Designing a minibinder against a UspA domain protein

The target is a UspA domain-containing protein from a Dehalococcoidia bacterium. Its site includes a strand running from Val143 to Arg147, the neighbouring loops, and helices bearing Trp35 and Leu136.

Target sequence: MRIRGRVLEQDTTKTILLPICGTEVDESAFSVAAWLAKASKSSVRALHVIEVSRDKPLDADLGEEADVGEQILEKIENLAKAEKCPIQAGIIQARSAGHAIVQEAQIRNVQTIVLGTSKIKGTAGDYFGRTVSHILRNSDCDVIIWRGGTYGQVSTERVE

Starting minibinder, 65 residues: MKKAKVKIEDGIIKAKIEDEEIEAKNAIIFNDGDYLYVFKGDEIYTFPLEKGEFKFPKEVLKYLR

The two are predicted to dock like this:
Amino acid sequence: MRIRGRVLEQDTTKTILLPICGTEVDESAFSVAAWLAKASKSSVRALHVIEVSRDKPLDADLGEEADVGEQILEKIENLAKAEKCPIQAGIIQARSAGHAIVQEAQIRNVQTIVLGTSKIKGTAGDYFGRTVSHILRNSDCDVIIWRGGTYGQVSTERVE
Amino acid sequence: MKKAKVKIEDGIIKAKIEDEEIEAKNAIIFNDGDYLYVFKGDEIYTFPLEKGEFKFPKEVLKYLR
């Protein structure tokens, strides 16, 4: 387990969980999480999950994936520094990202999960993808789904 | 006590259609690019989003824990 944050303080400060995937929506999802954290005097935990195939040990050395994950989180940490937003970033390896995110939210008693998505469409089963759908069905905390990305490249598959 | 269940059917978030009585247990907030929807209990609240800036209507905070 890799922890890049500072020593955890023992307090009642609430945490906003921000899963980060390395896609174009990460920055807008961070903006929502940062705004909410400031409004509620909370901190942000940015989390990148590396999914590990079942034919490998869960703690397998996935060097390239870990390096990419570090770069993804460094970008978010830089955004947080620029906005003076308290943040703790982490990378974990898990069999399923959705399950890991729900479990992380439970373990850390997270107030809200903020999820970025680039799509909204009416196709059943894949509207939010498997990870987002799992989080919506299984989370015990509030969930924000924020549509981000570039409007000029948005699909015309909006649900009506 | 009634429990809330959010379903995703045909790409639409539904609080209750096919079950008996359902109340959303926690706030679920979703934007479609033009509006922000807040699902909580058996209610849905909508807020228009301003373009060009991120703005989360302050009133939404009342629905969050």

Every structure and binding effect here is a prediction from evaluating modelled interfaces, and none is measured. Each trial alters the incumbent, the best design so far. In the trials, residues belong to the binder unless marked as the target's.

1. What do L61I and Y63K do to the starting design? Predicted binding is reduced. In the binder's helix, Leu61 rests against target Trp35 and Ala39, while Tyr63 only grazes target Asp142. The variant has no reliable pose. Isoleucine branches nearer the backbone and may fit less well, though either edit could be responsible.

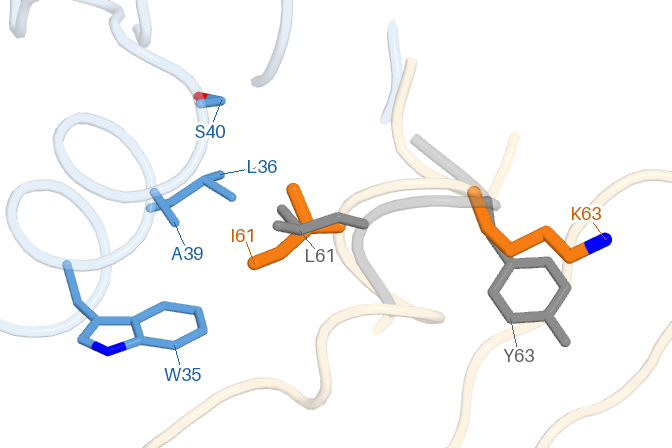
L61I and Y63K near target Trp35, Leu36 and Ala39, with old side chains gray, new ones orange and target residues blue. Each close-up shows one of several predicted models, with close polar atoms joined by dashes; the text goes by what most predictions agree on, which may be fewer bonds.

2. How do A27I and R65Y fare? The variant ranks lower. Loop residue Ala27 makes backbone hydrogen bonds with target Asp142 and Val143, and terminal Arg65 has backbone bonds to target Lys14 and Asp142. The model cannot place the variant confidently; a bulky isoleucine may crowd the spot where the backbones meet.

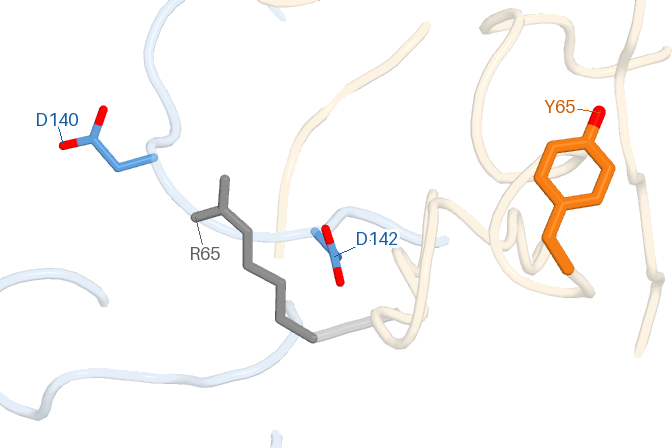
R65Y, laid onto the earlier design's pose, near target Asp140 and Asp142.

3. What comes of I8L with N26L? The result is less likely to bind, by the model. Ile8, on a strand, touches target Leu136. Loop residue Asn26 hydrogen-bonds to the backbone of target Asp140 and lies against Cys141. Leucine's side chain cannot make that bond, which may help explain the uncertain pose.

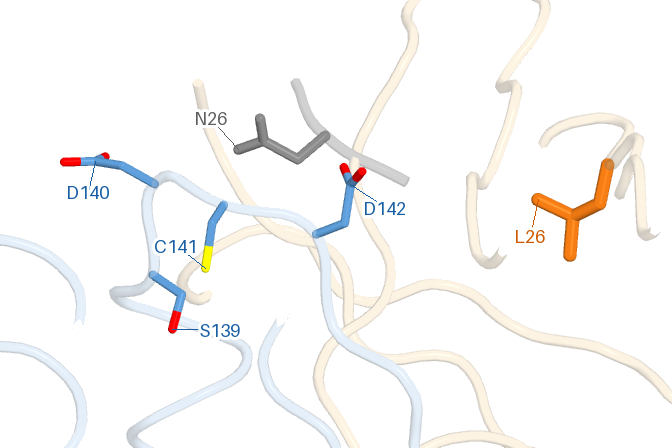
N26L, laid onto the earlier design's pose, beside target Ser139 to Asp142.

4. And N26Q together with L64A? This is a poorer predicted binder, with no dependable pose. Glutamine keeps Asn26's amide but holds it farther out, while alanine removes most of the helix side chain that meets target Leu36 and Asp142. Either altered reach or lost packing could matter.

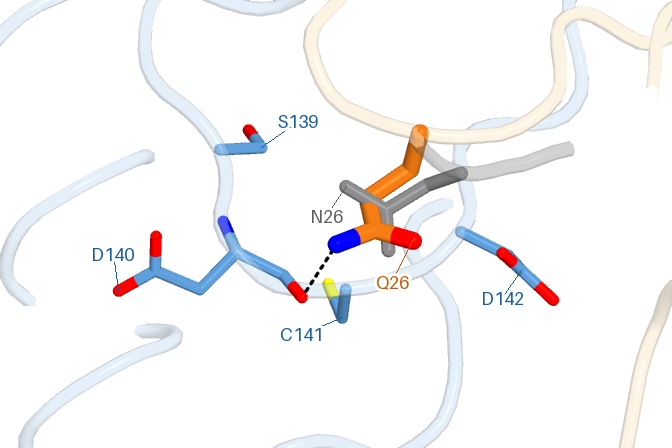
N26Q beside target Ser139 to Asp142.

5. What happens with E23K and D32E? Predicted binding is improved, and both edits enter the incumbent. Asp32, on the strand that pairs with the target, had a backbone hydrogen bond to target Arg147. Glu32 forms a salt bridge with that arginine and a hydrogen bond to target Tyr127, plausibly helped by its length. Position 23 has no steady contact either way. The pose also shifts, bringing Ile28 onto target Leu136, so the credit cannot be assigned.

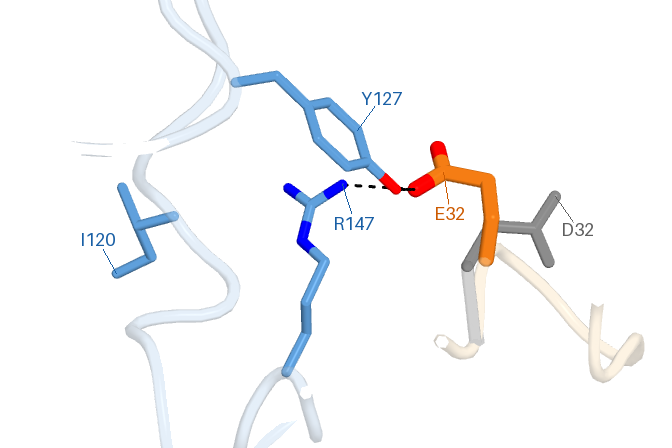
D32E with target Ile120, Tyr127 and Arg147.

6. Where do A4L, N26R, A27E and L64F leave the design? It ranks far lower, and its placement is uncertain. Ala4 has no steady contact, but the other edits enlarge interface residues. Arginine replaces Asn26's short amide, phenylalanine adds bulk at 64, and Glu27 would bring a negative charge close to target Asp142.

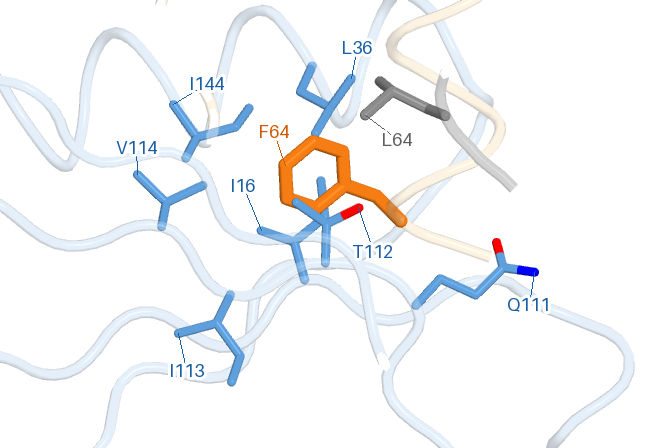
L64F, laid onto the earlier design's pose, near target Ile16, Leu36 and Ile144.

7. What is the effect of K55P and V60I? The pair is predicted to be advantageous and is carried forward. Loop residue Lys55 only brushed target Trp35 and Tyr151, and Pro55 has no steady contact here. In the helix, Ile60 reaches target Trp35 where valine did not, and the pose shifts. Added nonpolar packing and a stiffer loop are both possible explanations.

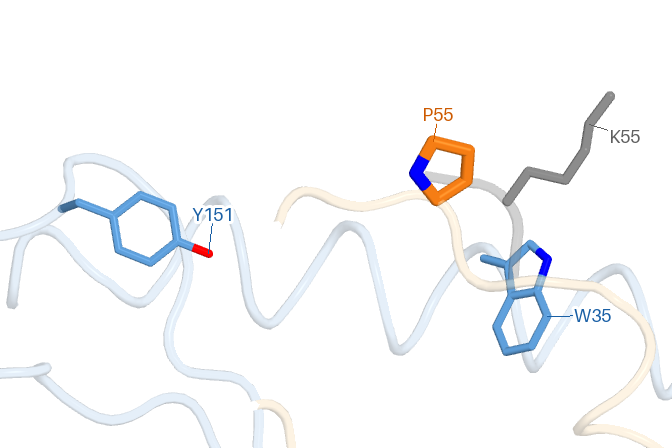
K55P near target Trp35 and Tyr151.

8. How does the design respond to A27L, N31Y, L49M and F54T? Predicted binding is greatly reduced, with no trustworthy pose. Strand residue Asn31 lies on target Trp146 and hydrogen-bonds to the backbone of Arg147. Loop residues Leu49 and Phe54 also meet target Trp146, with Phe54 spanning Ser31, Val32 and Trp35 as well. Threonine probably cannot cover that surface, but position 27 also grows again.

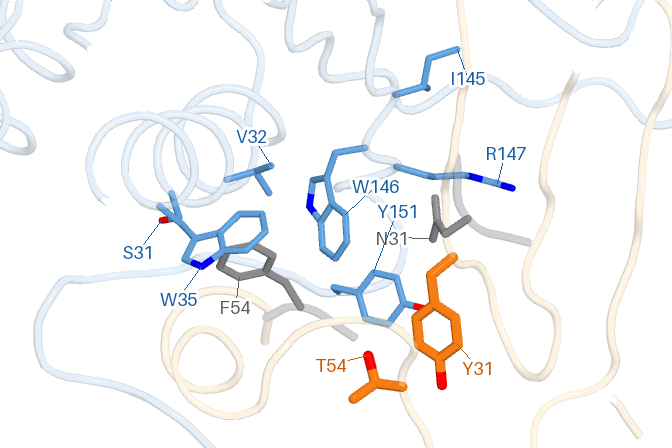
N31Y and F54T among target Val32, Trp35, Trp146 and Arg147.

9. What about N31W and F54L? The variant is much less likely to bind, by the model. Tryptophan replaces Asn31's small amide with a large ring system, while leucine keeps position 54 nonpolar but gives up its ring. No convincing pose emerges, suggesting that hydrophobicity alone is not enough around target Trp146.

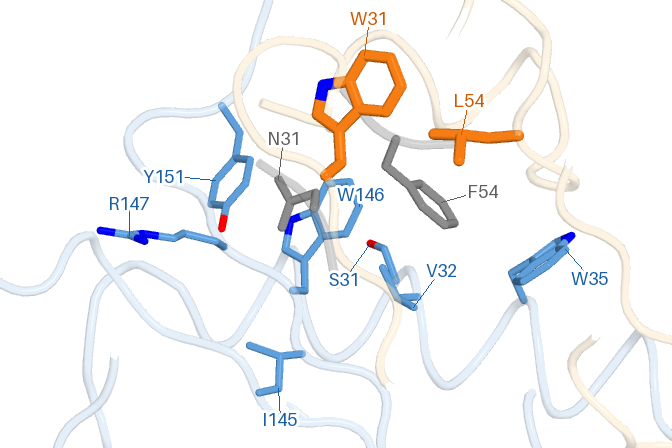
N31W and F54L among target Val32, Trp35, Trp146 and Arg147.

10. What follows from I13V, A27L, E32A and E53D? They give a far poorer predicted binder that the model cannot dock confidently. Valine shortens a strand residue touching target Phe128 and Leu136, and alanine removes the acid that pairs with target Arg147. Glu53 scarcely meets the target. Leu27 is another enlargement at the backbone junction, leaving several plausible causes.

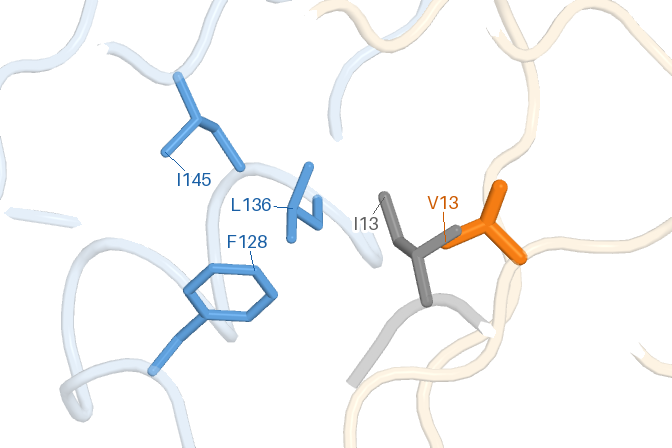
I13V near target Phe128, Leu136 and Ile145.

11. How do G11V, N31D, F56S and L61D turn out? The set is predicted to be severely damaging, and the pose is unresolved. Loop residue Gly11 has a backbone bond to target Ser133. Asp31 lacks asparagine's side-chain hydrogen-bond donor. Phe56 and Leu61 both cover target Trp35, and their polar replacements probably suit that aromatic surface badly.

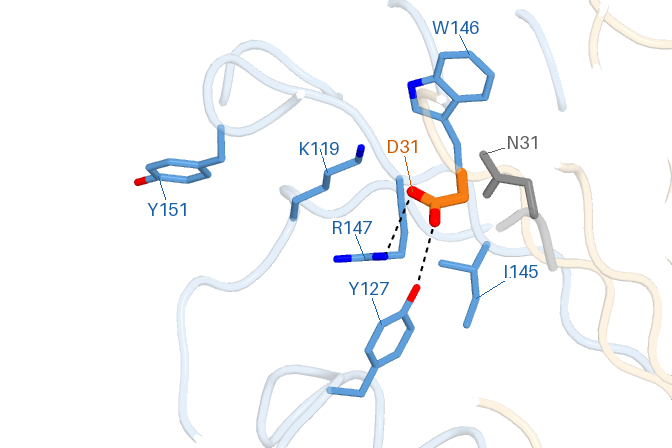
N31D near target Ile145, Trp146 and Arg147.

12. What do K3R, A27G, E32D and E50D bring? The design ranks higher and becomes the incumbent. Gly27 keeps the backbone bonds to target Asp142 and Val143, while Asp32 trades the salt bridge for a backbone bond to target Arg147. Positions 3 and 50 have no steady contacts. The pose shifts: Ile17 and Glu20 meet target Tyr127, Glu21 pairs with the backbone of target Gly125, and Leu49 and Phe56 lose some packing. Glycine may permit this rearrangement, though no variant isolates it.

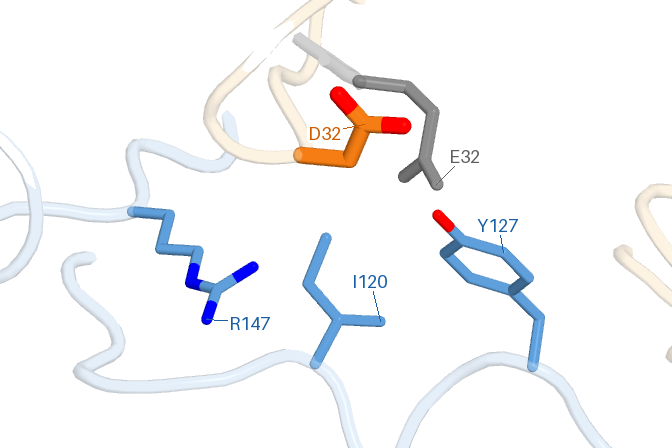
E32D with target Ile120, Tyr127 and Arg147.

13. What is the outcome of D19G, F30L, F54W and R65Y? Predicted binding is sharply reduced, with no reliable placement. Asp19 and Arg65 now have little or no target contact. Strand residue Phe30, however, sits against target Tyr127, Phe128 and Ile145, a pocket leucine may underfill. Tryptophan may be too large for Phe54's place beside target Val32 and Trp146.

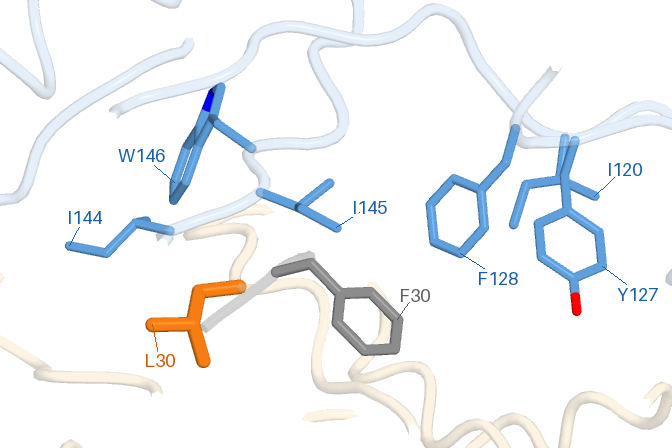
F30L among target Tyr127, Phe128 and Ile145.

14. And E21K, N31D, D32R and L64M? The variant ranks far lower and lacks a credible pose. Lys21 could relieve Glu21's repulsion from target Asp126, but Arg32 would put a positive charge beside target Arg147. Asn31 again loses its donor, and Leu64, against target Asp142, becomes more flexible. Any benefit at 21 is hidden.

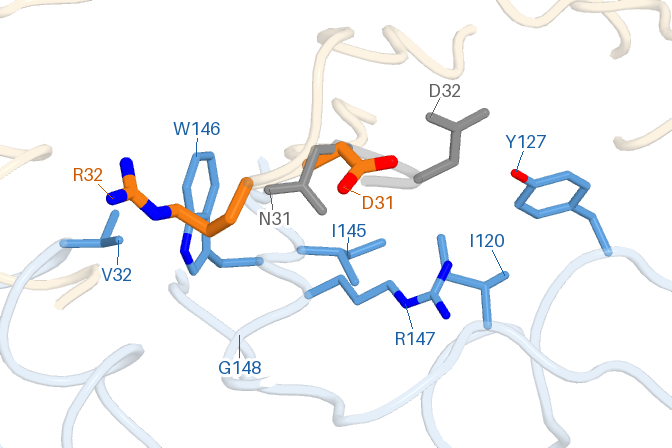
N31D and D32R, laid onto the earlier design's pose, near target Tyr127, Trp146 and Arg147.

15. What do E18D and F39I do? They make a much better predicted binder, the new incumbent. Neither position, in a loop and a strand respectively, touches the target steadily before or after. Elsewhere, Asp32 exchanges its backbone bond for a salt bridge to target Arg147 and a hydrogen bond to Tyr127. Lys40 pairs with target Asp142, while Asn31 loses a backbone bond to target Ile145. The effect seems indirect, perhaps through the binder's own packing.

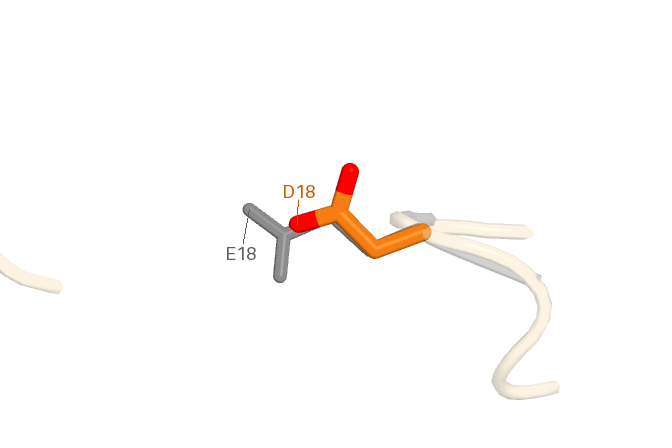
E18D, with no target residue close enough to be drawn.

16. How do N31T and E53V fare? The design is far less likely to bind, by the model. Thr31 still touches target Trp146 but loses Asn31's packing and hydrogen bond with target Arg147. Asp32 also loses its bonds to target Tyr127 and Arg147, despite some new packing elsewhere. Since Glu53 only skimmed target Tyr151, position 31 is the likelier cause.

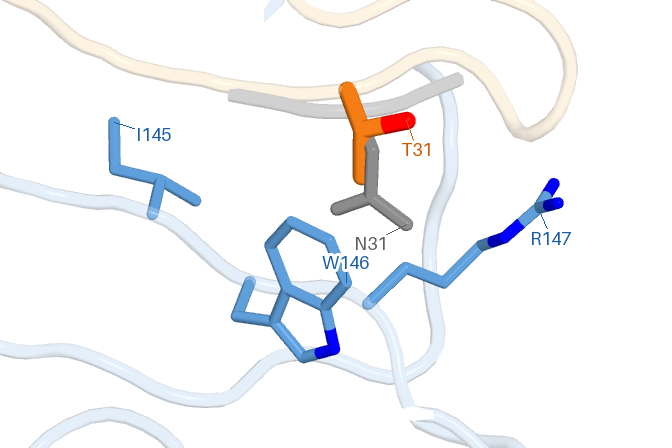
N31T beside target Ile145, Trp146 and Arg147.

17. What results from K23M and L61I? The pair is predicted to be highly damaging. Met23 lies against target Arg137, as Lys23 does in the incumbent. Ile61 keeps target Trp35 but exchanges Leu36 for Ala39. Phe54 and Phe56 gain packing, while Pro55 and Leu64 lose some. These contacts do not explain so large a drop.

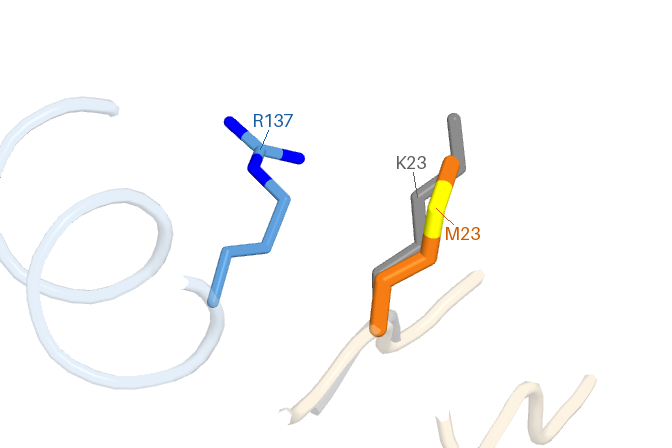
K23M beside target Arg137.

18. Where do K23R, K25A, F30Y and K58M lead? Predicted binding is greatly reduced, and the pose is uncertain. Loop residue Lys25 forms a salt bridge with target Asp140, which alanine cannot make. Tyr30 adds a hydroxyl to a largely nonpolar pocket. Lys23 and Lys58 rest on target Arg137 and Trp35 respectively, so every edit disturbs a contact.

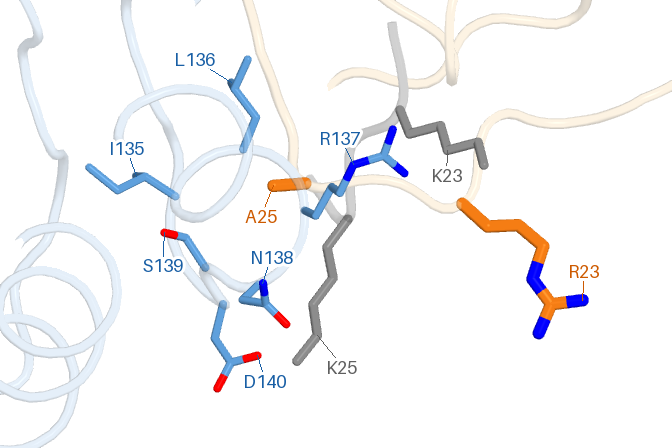
K25A and K23R near target Leu136, Arg137, Asn138 and Asp140.

19. What happens with I12E and K25Y? The variant ranks far lower, with no dependable pose. Strand residue Ile12 hardly reaches target Arg137, whereas Lys25 lies against target Asn138 and pairs with Asp140. Tyrosine, like alanine, removes that positive charge, a plausible cause, although Glu12 might also unsettle the binder's fold.

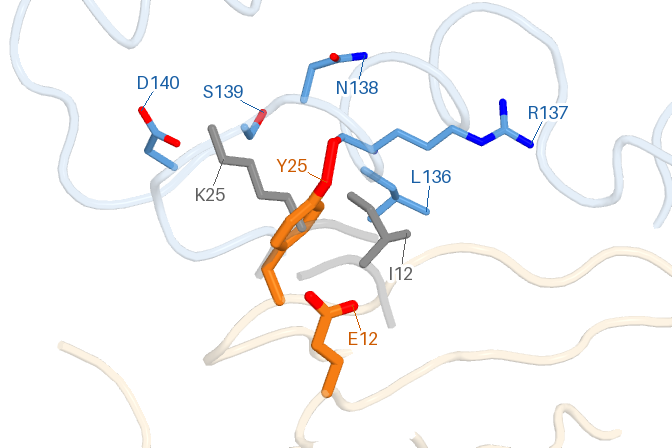
K25Y and I12E near target Arg137, Asn138 and Asp140.

The best design overall comes from trial 15. It ranks far higher than the start and has a confidently predicted interface. It carries K3R, E18D, E23K, A27G, F39I, E50D, K55P and V60I, with position 32 back at aspartate.

Final sequence: MKRAKVKIEDGIIKAKIDDEEIKAKNGIIFNDGDYLYVIKGDEIYTFPLDKGEFPFPKEILKYLR

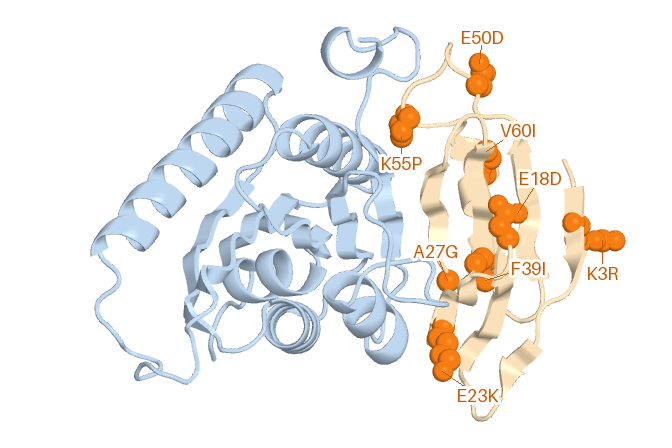
The final complex, with the target pale blue, the binder pale orange and side chains that differ from the start as orange spheres.

What does this target want? The predictions favor backbone pairing, with binder Gly27 and Ile29 along target Val143 to Ile145, and binder Glu21 along target Gly125 and Tyr127. They favor a very small residue at binder position 27, lysine at 25 for target Asp140, asparagine at 26 and 31 for target backbone bonds, and an acid at 32 for target Arg147. Binder Lys40 adds a salt bridge to target Asp142.

They also favor nonpolar cover on both sides of this pairing. Binder Ile22, Ile28 and Phe30 meet the patch formed by target Tyr127, Phe128, Leu136 and Ile145. Binder Phe54, Pro55, Phe56 and Leu61 cover the patch around target Val32, Trp35 and Trp146.

The predictions argue against bulk at binder position 27, removing the charge at 25 or 32, and replacing Asn26, Phe30, Asn31, Phe54, Leu61 or Leu64, even with similar residues. Because the edits always come in groups, these preferences remain inferences, and the large predicted gain from E18D and F39I suggests that positions away from the interface also deserve attention.